# Substitutions in a minibinder against a putative Rhodobacterales serine-protein kinase

The binder covered a largely helical surface of its target, a putative serine-protein kinase from Rhodobacterales. This surface offered a pair of arginines at one end, a middle stretch where glutamates flank a leucine, and a hydrophobic patch built around two phenylalanines.

Target sequence: MESEQLRPFRVCVESGQYAAREALREFLDALRPLKLDVEESGTIELVLAEVLNNIVEHAYPPSQPSGPIAIECAHRQDGLILKIKDEGHAMPDGKMPLGELTPLDVELEDMPEGGFGWFLISHLAKDVRYARVGHENHLNMRLAVGTS

Starting sequence of the 93-residue binder: MKKIKIKDFNEKRIKEEVKNMDDENKEEVYELIDLAVELKDIAHLSGTFSVYLELLDKILQSDPEQIKKLLKSFKKYLEKRLKFFQEFKEENQ

Computed backbone of the complex, before any changes:
Amino acid sequence: MESEQLRPFRVCVESGQYAAREALREFLDALRPLKLDVEESGTIELVLAEVLNNIVEHAYPPSQPSGPIAIECAHRQDGLILKIKDEGHAMPDGKMPLGELTPLDVELEDMPEGGFGWFLISHLAKDVRYARVGHENHLNMRLAVGTS
Amino acid sequence: MKKIKIKDFNEKRIKEEVKNMDDENKEEVYELIDLAVELKDIAHLSGTFSVYLELLDKILQSDPEQIKKLLKSFKKYLEKRLKFFQEFKEENQ
Repeated sequence: MESEQLRPFRVCVESGQYAAREALREFLDALRPLKLDVEESGTIELVLAEVLNNIVEHAYPPSQPSGPIAIECAHRQDGLILKIKDEGHAMPDGKMPLGELTPLDVELEDMPEGGFGWFLISHLAKDVRYARVGHENHLNMRLAVGTS
Repeated sequence: MKKIKIKDFNEKRIKEEVKNMDDENKEEVYELIDLAVELKDIAHLSGTFSVYLELLDKILQSDPEQIKKLLKSFKKYLEKRLKFFQEFKEENQ
């Protein structure tokens, strides 16, 4: 039988102490119809946990008002297309915007605190791109899971 | 399930890299390896271990004055992520 594609979906949570876990749980629940194997699910968990924790820690620090975090997902033949958006502060040291550079091109001594997550993201995700658009942080990527 | 052997090569290389380091830094490296193993197990992703070992290798190839600082930062990072996944898995029960 031909593999089924999942309809595009969106997960939105308010930032806060439990936001990363709430969003991750809801996201994985929405993916259940794909019946991903353990390693594919683990890849998603690890990448999204890193992204969401960075947003909660850096875009919405405790001294600032909370705000929305949205994850949009589309399923294609070459995997899951993710768009993660928030309305918090832009990344202060610019290390989330990998742009067209890979972490392998950057010396560890030049990475800011927290650059380890980027290294992980860049090894597990494809086409990673960050942009500040107006008052929003936009992070786009593709995870090569659920492929056909 | 397919076994991944890449960790054996990276682990052997790391043991050679730390062979002549002082005991304090050597112990920190082995603690980091243990944390990476725990995180690999809880995330069910064998490929993650090789990425952590690759990061550790890059830390050990840094300027000597930076190594201790980077090891401490990496340990803090791994401990935070392990705690996150422990709590996430508990809440799913």

The binder's third helix lay against target Phe116 and Phe119, and the loop just before it met target Val38, Glu39 and Leu46. Its fourth helix ran from target Phe116 past Glu50 to Arg21 and Arg25.

All structures and binding effects described here were computed, and none was measured in an experiment. Each design was made from, and compared with, the best design so far, called the parent.

## Design 1: Leu45 to His

With Leu45 to His, the interface was predicted to become much stronger. In the loop before the third helix, leucine had touched target Glu39 and Leu46. Histidine kept both, reached target Gly42, Thr43 and Leu124, and hydrogen-bonded to Thr43. Its flat ring can both pack and form hydrogen bonds, which probably suited this partly polar site and outweighed the loss of binder Ser46's hydrogen bond to target Glu39. This design became the parent.

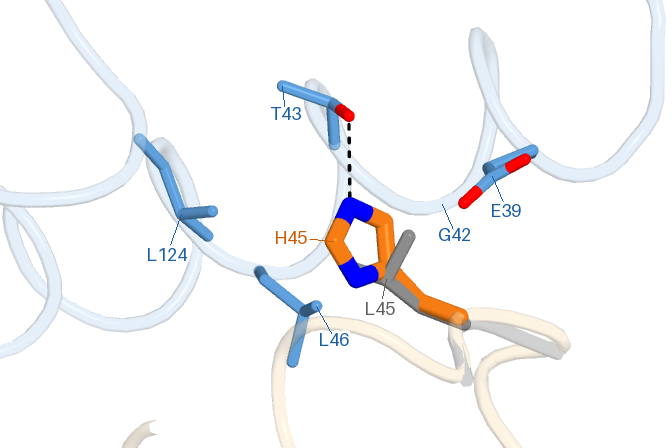
Leu45 to His, with the old side chain in gray, the new one in orange, and target Glu39, Gly42, Thr43, Leu46 and Leu124 in blue. Throughout, dashed lines are the polar contacts of just the one model drawn; the text follows the consensus of the predictions, so the two can differ.

## Design 2: Gln66 to Lys

Our calculations indicated that Gln66 to Lys was neutral toward complex formation. The fourth-helix glutamine had rested against target Glu109, which lysine only grazed. Placing a positive charge near an acid does not guarantee a salt bridge, and none appeared. The parent was kept.

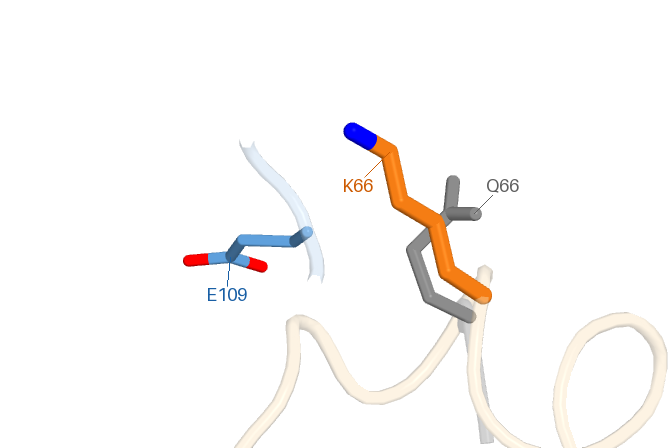
Gln66 to Lys beside target Glu109.

## Design 3: His45 to Val, Glu54 to Phe, Glu91 to Leu

The variant with His45 to Val, Glu54 to Phe and Glu91 to Leu was a worse predicted binder than the parent. Val45 retained only target Gly42 and Leu46, losing the hydrogen bond to Thr43. Phe54, in the third helix, gained target Pro103 and Leu104 but gave up a hydrogen bond to His123. Leu91, in the fourth, lost the salt bridges to target Arg21 and Arg25. Each substitution removed a polar interaction, so any could have contributed, and none was kept.

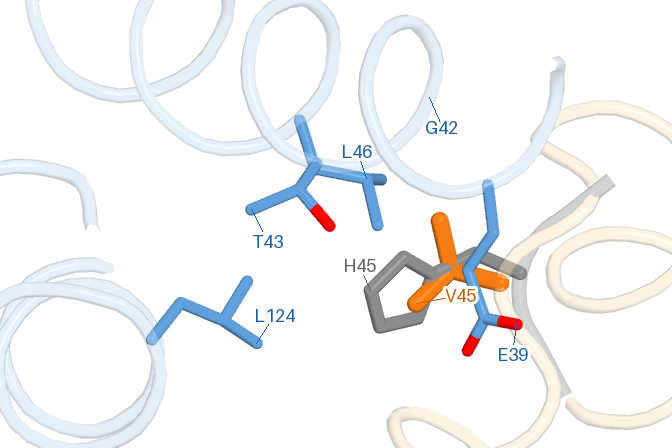
His45 to Val among target Glu39, Gly42, Thr43, Leu46 and Leu124.

## Design 4: Val51 to Lys, Asp63 to Asn, Lys80 to Leu

Under Val51 to Lys, Asp63 to Asn and Lys80 to Leu, the modelled interface became weaker. Val51, in the third helix, had nestled against target Phe119, Leu120 and His123, whereas lysine kept only His123, suggesting that a charge fitted this hydrophobic patch poorly. In the fourth helix, Leu80 also lost a salt bridge to target Glu57. Loop residue Asn63 removed a like-charge pairing with target Glu109, apparently without offsetting these losses.

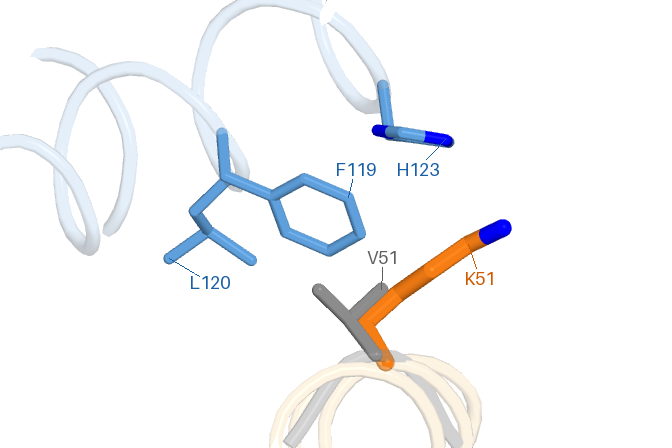
Val51 to Lys beside target Phe119, Leu120 and His123.

## Design 5: Arg81 to His

Our calculations indicated that Arg81 to His disfavored complex formation. The fourth-helix arginine had lain against target Glu50 and Asn53 and formed a salt bridge with Glu50. Histidine, shorter and mostly uncharged, managed only a hydrogen bond to Glu50. As the sole substitution, it pointed to a need for reach, positive charge or both.

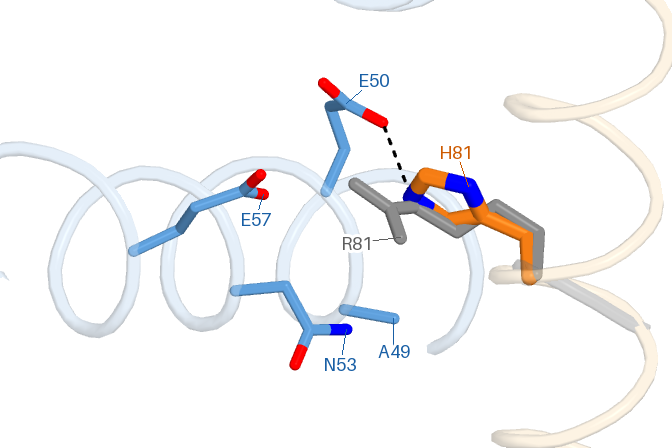
Arg81 to His near target Ala49, Glu50, Asn53 and Glu57.

## Design 6: His44 to Phe, Asp63 to Ser, Lys89 to Arg

The variant with His44 to Phe, Asp63 to Ser and Lys89 to Arg was predicted to bind about as well as the parent. Each new residue took over the old one's job. In the loops, Phe44 touched target Val38 and Ser63 hydrogen-bonded to target Glu109, while fourth-helix Arg89 preserved the salt bridge to target Glu45. None was carried forward.

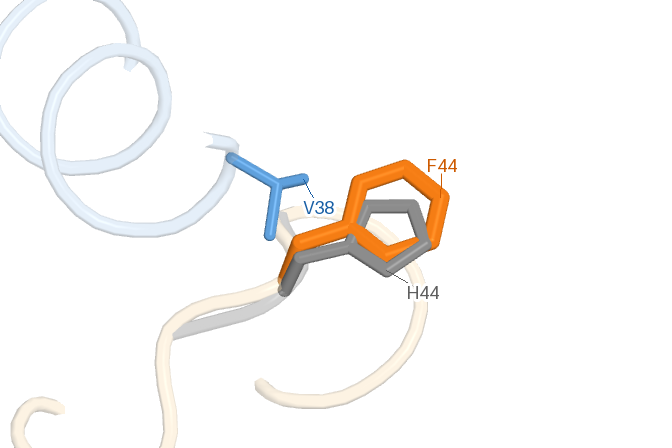
His44 to Phe beside target Val38.

## Design 7: Lys58 to Arg, Asp63 to Leu, Phe85 to Asp

With Lys58 to Arg, Asp63 to Leu and Phe85 to Asp, the interface was predicted to weaken. Phe85, in the fourth helix, had covered target Glu45, Leu46 and Ala49. Aspartate made no lasting contact, and binder Lys89 lost its salt bridge to Glu45. A small acid near a glutamate is a plausible cause, although Arg58 also let go of target Leu108, and Leu63 of target Glu109.

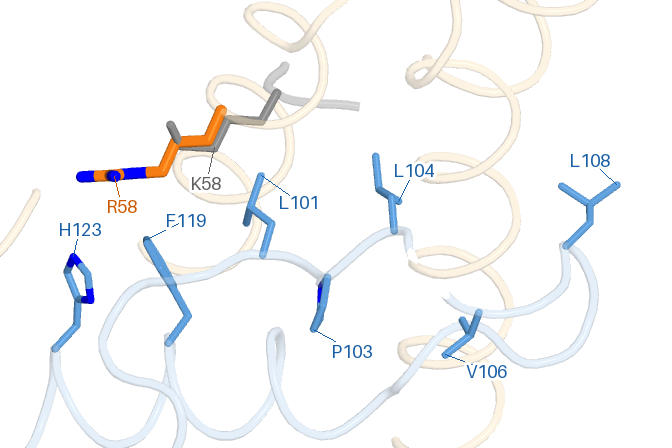
Lys58 to Arg, with target residues including Leu108, Phe119 and His123.

## Design 8: Lys58 to Gln

Lys58 to Gln was computed to be neutral toward complex formation. This third-helix position kept target Phe119 but lost Leu108. Hydrogen bonds from binder Glu54 to target His123 and from binder Asp63 to target Glu109 also disappeared, suggesting that these interactions contributed little overall. Design 1 remained the parent.

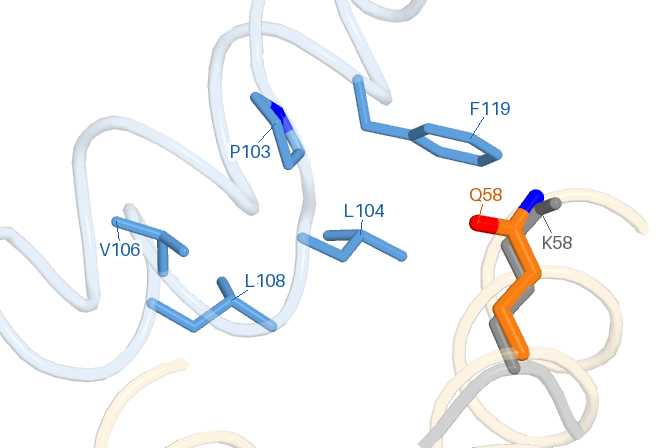
Lys58 to Gln near target Pro103, Leu104, Val106, Leu108 and Phe119.

## Design 9: Leu55 to Gln, Tyr77 to His, Glu87 to Asp

The variant with Leu55 to Gln, Tyr77 to His and Glu87 to Asp was a better predicted binder than the parent. Gln55, in the third helix, still met target Phe116 and Phe119. In the fourth, His77 kept the hydrogen bond to target Glu50 and the contact with Phe116 but no longer reached Gly117, and Asp87 retained the salt bridge to target Arg21.

Elsewhere, binder Tyr52 gained contact with target Leu120, and binder Glu91 settled against target Arg21. The helices may have seated more comfortably, but the contacts did not clearly explain the gain, and no single substitution could be credited. All three joined His45 in the new parent.

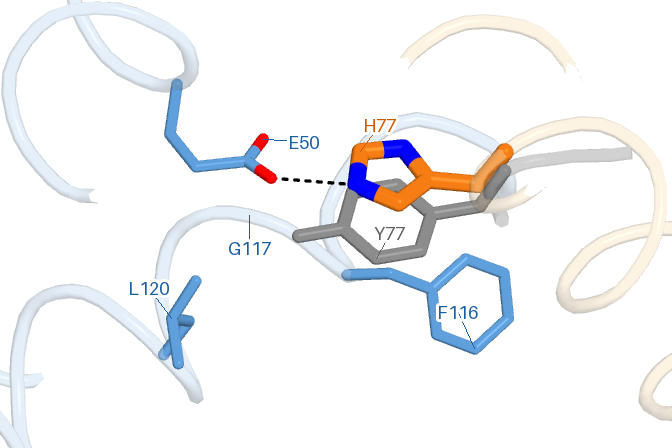
Tyr77 to His among target Glu50, Phe116, Gly117 and Leu120.

## Design 10: Ile4 to Glu, Ser46 to Gly, Phe85 to His

Under Ile4 to Glu, Ser46 to Gly and Phe85 to His, the modelled interface became neither stronger nor weaker. Loop position 4 had no stable target contact either way, and Gly46 gave up only a faint one with target Glu39. His85 held target Glu45 and Leu46, though not Ala49, so a polar ring seemed able to replace phenylalanine where aspartate had lost contact. The parent was kept.

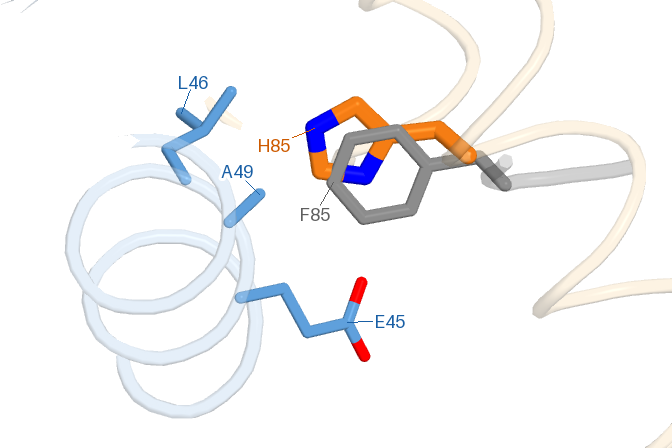
Phe85 to His beside target Glu45, Leu46 and Ala49.

## Design 11: Ser46 to Gly

Our calculations indicated that Ser46 to Gly alone was neutral toward complex formation. This serine, at the start of the third helix, only brushed target Glu39 in the parent, so there was probably little to lose when glycine dropped the contact. The substitution was not retained.

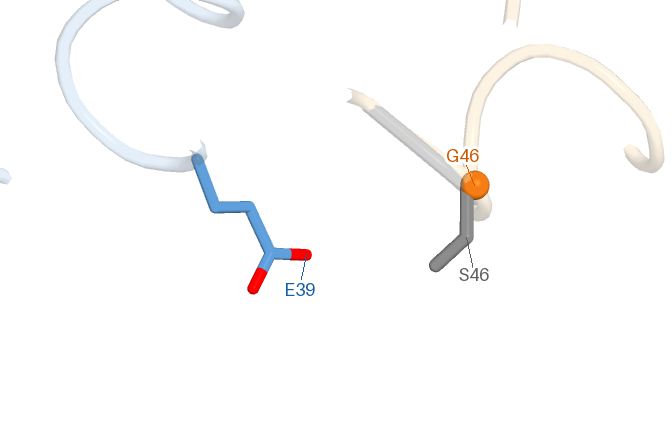
Ser46 to Gly near target Glu39.

## Design 12: His77 to Arg, Lys80 to His, Glu91 to Gln

The variant with His77 to Arg, Lys80 to His and Glu91 to Gln was predicted to bind less well than the parent. Arg77 formed salt bridges with target Glu50 and Glu57 and a hydrogen bond to target Asn54, while position 80 stayed marginal. Gln91, however, lost the salt bridges to target Arg21 and Arg25. That loss, or the cost of accommodating a long arginine, may have outweighed the new contacts.

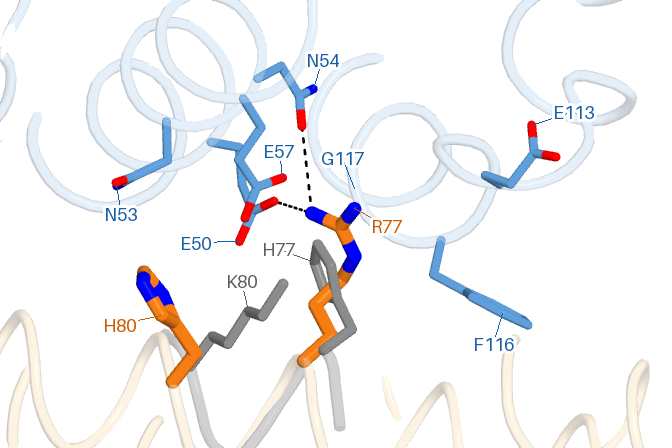
His77 to Arg and Lys80 to His, with target residues including Glu50, Asn53, Asn54, Glu57 and Phe116.

## Design 13: Val51 to His, Tyr52 to Val, Phe88 to Tyr

With Val51 to His, Tyr52 to Val and Phe88 to Tyr, the interface was expected to become weaker. His51 kept valine's partners, but neighboring Val52 no longer reached target Leu120. Tyr88, in the fourth helix, held target Arg21, Leu24 and Arg25 and lost Leu28. Poorer coverage of these leucines, or added polarity at hydrophobic sites, could have been responsible.

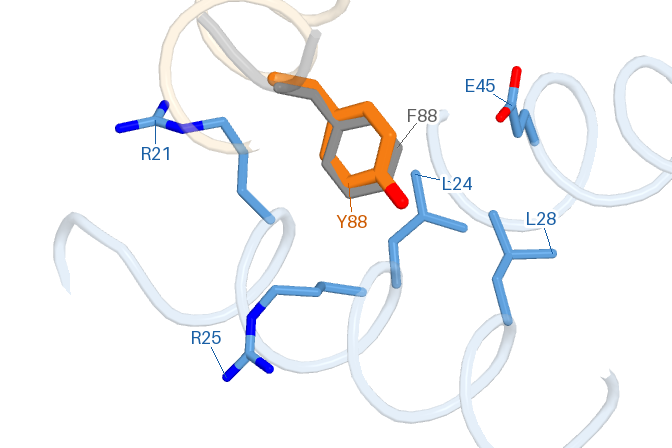
Phe88 to Tyr among target Arg21, Leu24, Arg25, Leu28 and Glu45.

## Design 14: Ala43 to Val, Val51 to Ile, Lys89 to Arg

In our calculations, Ala43 to Val, Val51 to Ile and Lys89 to Arg together neither favored nor disfavored the complex. Val43, in the second helix, added target Gly42 to its contact with Leu46. Ile51 added target Leu124, and Arg89 kept the salt bridge to target Glu45. The extra packing brought no evident benefit, and the parent stood.

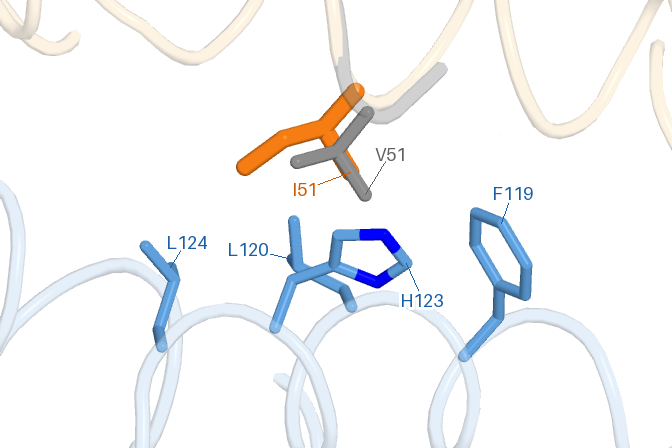
Val51 to Ile beside target Phe119, Leu120, His123 and Leu124.

## Design 15: Tyr52 to Trp, Glu54 to Pro, Phe84 to Tyr

The variant with Tyr52 to Trp, Glu54 to Pro and Phe84 to Tyr was a far worse predicted binder than the parent. Trp52 still touched target Leu120, and fourth-helix Tyr84 kept phenylalanine's partners while adding a hydrogen bond to the backbone of target Ala20. Pro54 lost the hydrogen bond to target His123.

Proline lacks the backbone hydrogen that a helix relies on and may have distorted the third helix. Consistent with this, binder Thr48 lost target Leu46 and binder Val51 lost target Phe119. Crowding by either enlarged aromatic residue could not be excluded.

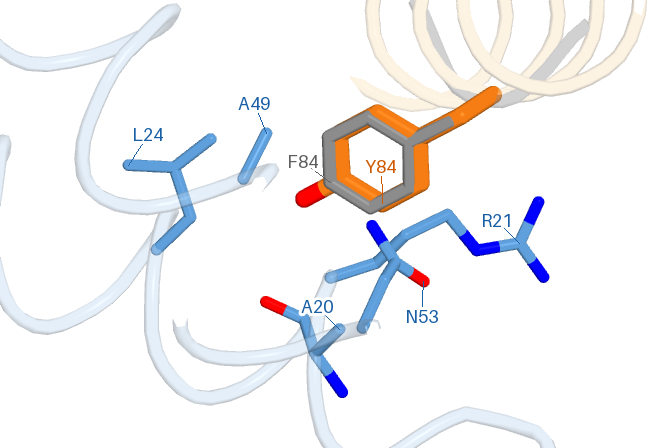
Phe84 to Tyr among target Ala20, Arg21, Leu24, Ala49 and Asn53.

## Design 16: Gly47 to Ala, Val51 to Ile, Lys58 to Gln

Under Gly47 to Ala, Val51 to Ile and Lys58 to Gln, the predicted strength of the interface stayed about the same. Along the third helix, Ala47 just reached target Glu39, Ile51 added target Leu124, and Gln58 kept target Leu108 and Phe119. Binder Gln55 lost target Phe116. These small shifts may have cancelled out or simply mattered little, and the parent was kept.

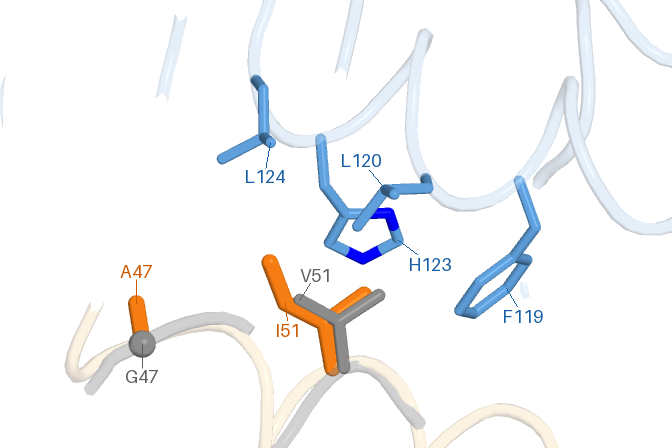
Val51 to Ile and Gly47 to Ala, with target Phe119, Leu120, His123 and Leu124.

## Design 17: Val51 to Ile

Our calculations indicated that Val51 to Ile by itself was neutral toward complex formation. Isoleucine kept target Phe119, Leu120 and His123 and again reached Leu124, while binder Ser46 regained its hydrogen bond to target Glu39. Valine apparently filled the site well enough, and it stayed.

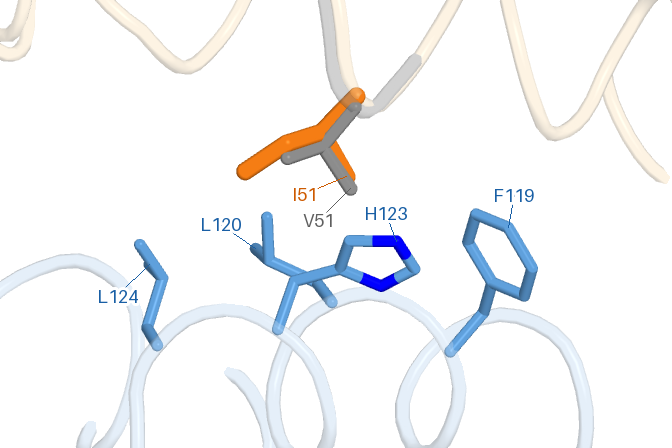
Val51 to Ile against target Phe119, Leu120, His123 and Leu124.

## What this target wants from a binder

Design 9 was the best overall, carrying Leu45 to His, Leu55 to Gln, Tyr77 to His and Glu87 to Asp. It was predicted to bind far better than the starting design, and its interface was modelled with confidence.

Final sequence: MKKIKIKDFNEKRIKEEVKNMDDENKEEVYELIDLAVELKDIAHHSGTFSVYLEQLDKILQSDPEQIKKLLKSFKKHLEKRLKFFQDFKEENQ

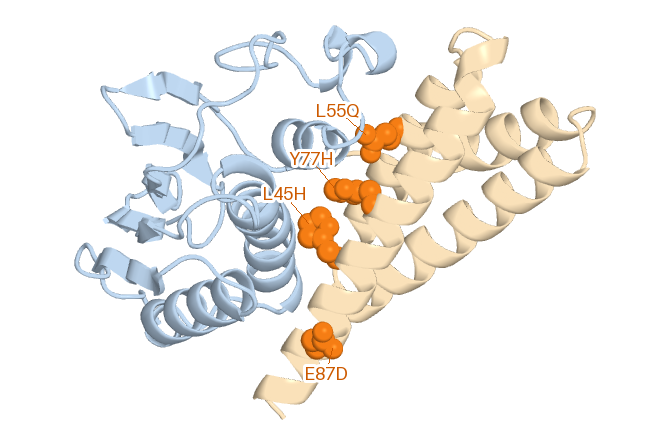
The whole final complex, with the target in pale blue, the binder in pale orange, and side chains that differ from the start as orange spheres.

The clearest predicted preferences, each isolated by a single substitution, were for histidine over leucine at binder position 45, beside target Thr43, and arginine over histidine at 81, facing target Glu50. The predictions also favored binder Gln55, His77 and Asp87 as a group.

Less directly, they favored valine or isoleucine at binder position 51, a large side chain at 52 to reach target Leu120, a ring at 85 over target Leu46, and an acid at 91 for target Arg21 and Arg25. Binder Phe84 and Phe88 covered the surface around target Leu24, and no design that replaced either was favored. Binder positions 43, 44, 46, 47, 58, 66 and 89 each tolerated a change without predicted gain.

The predictions argued against proline within the third helix, lysine or histidine at 51, aspartate at 85 and loss of the charge at 91, although each was tested only alongside other substitutions. Overall, they favored keeping hydrophobic patches covered and key charges paired, and did not reliably reward additional contacts alone.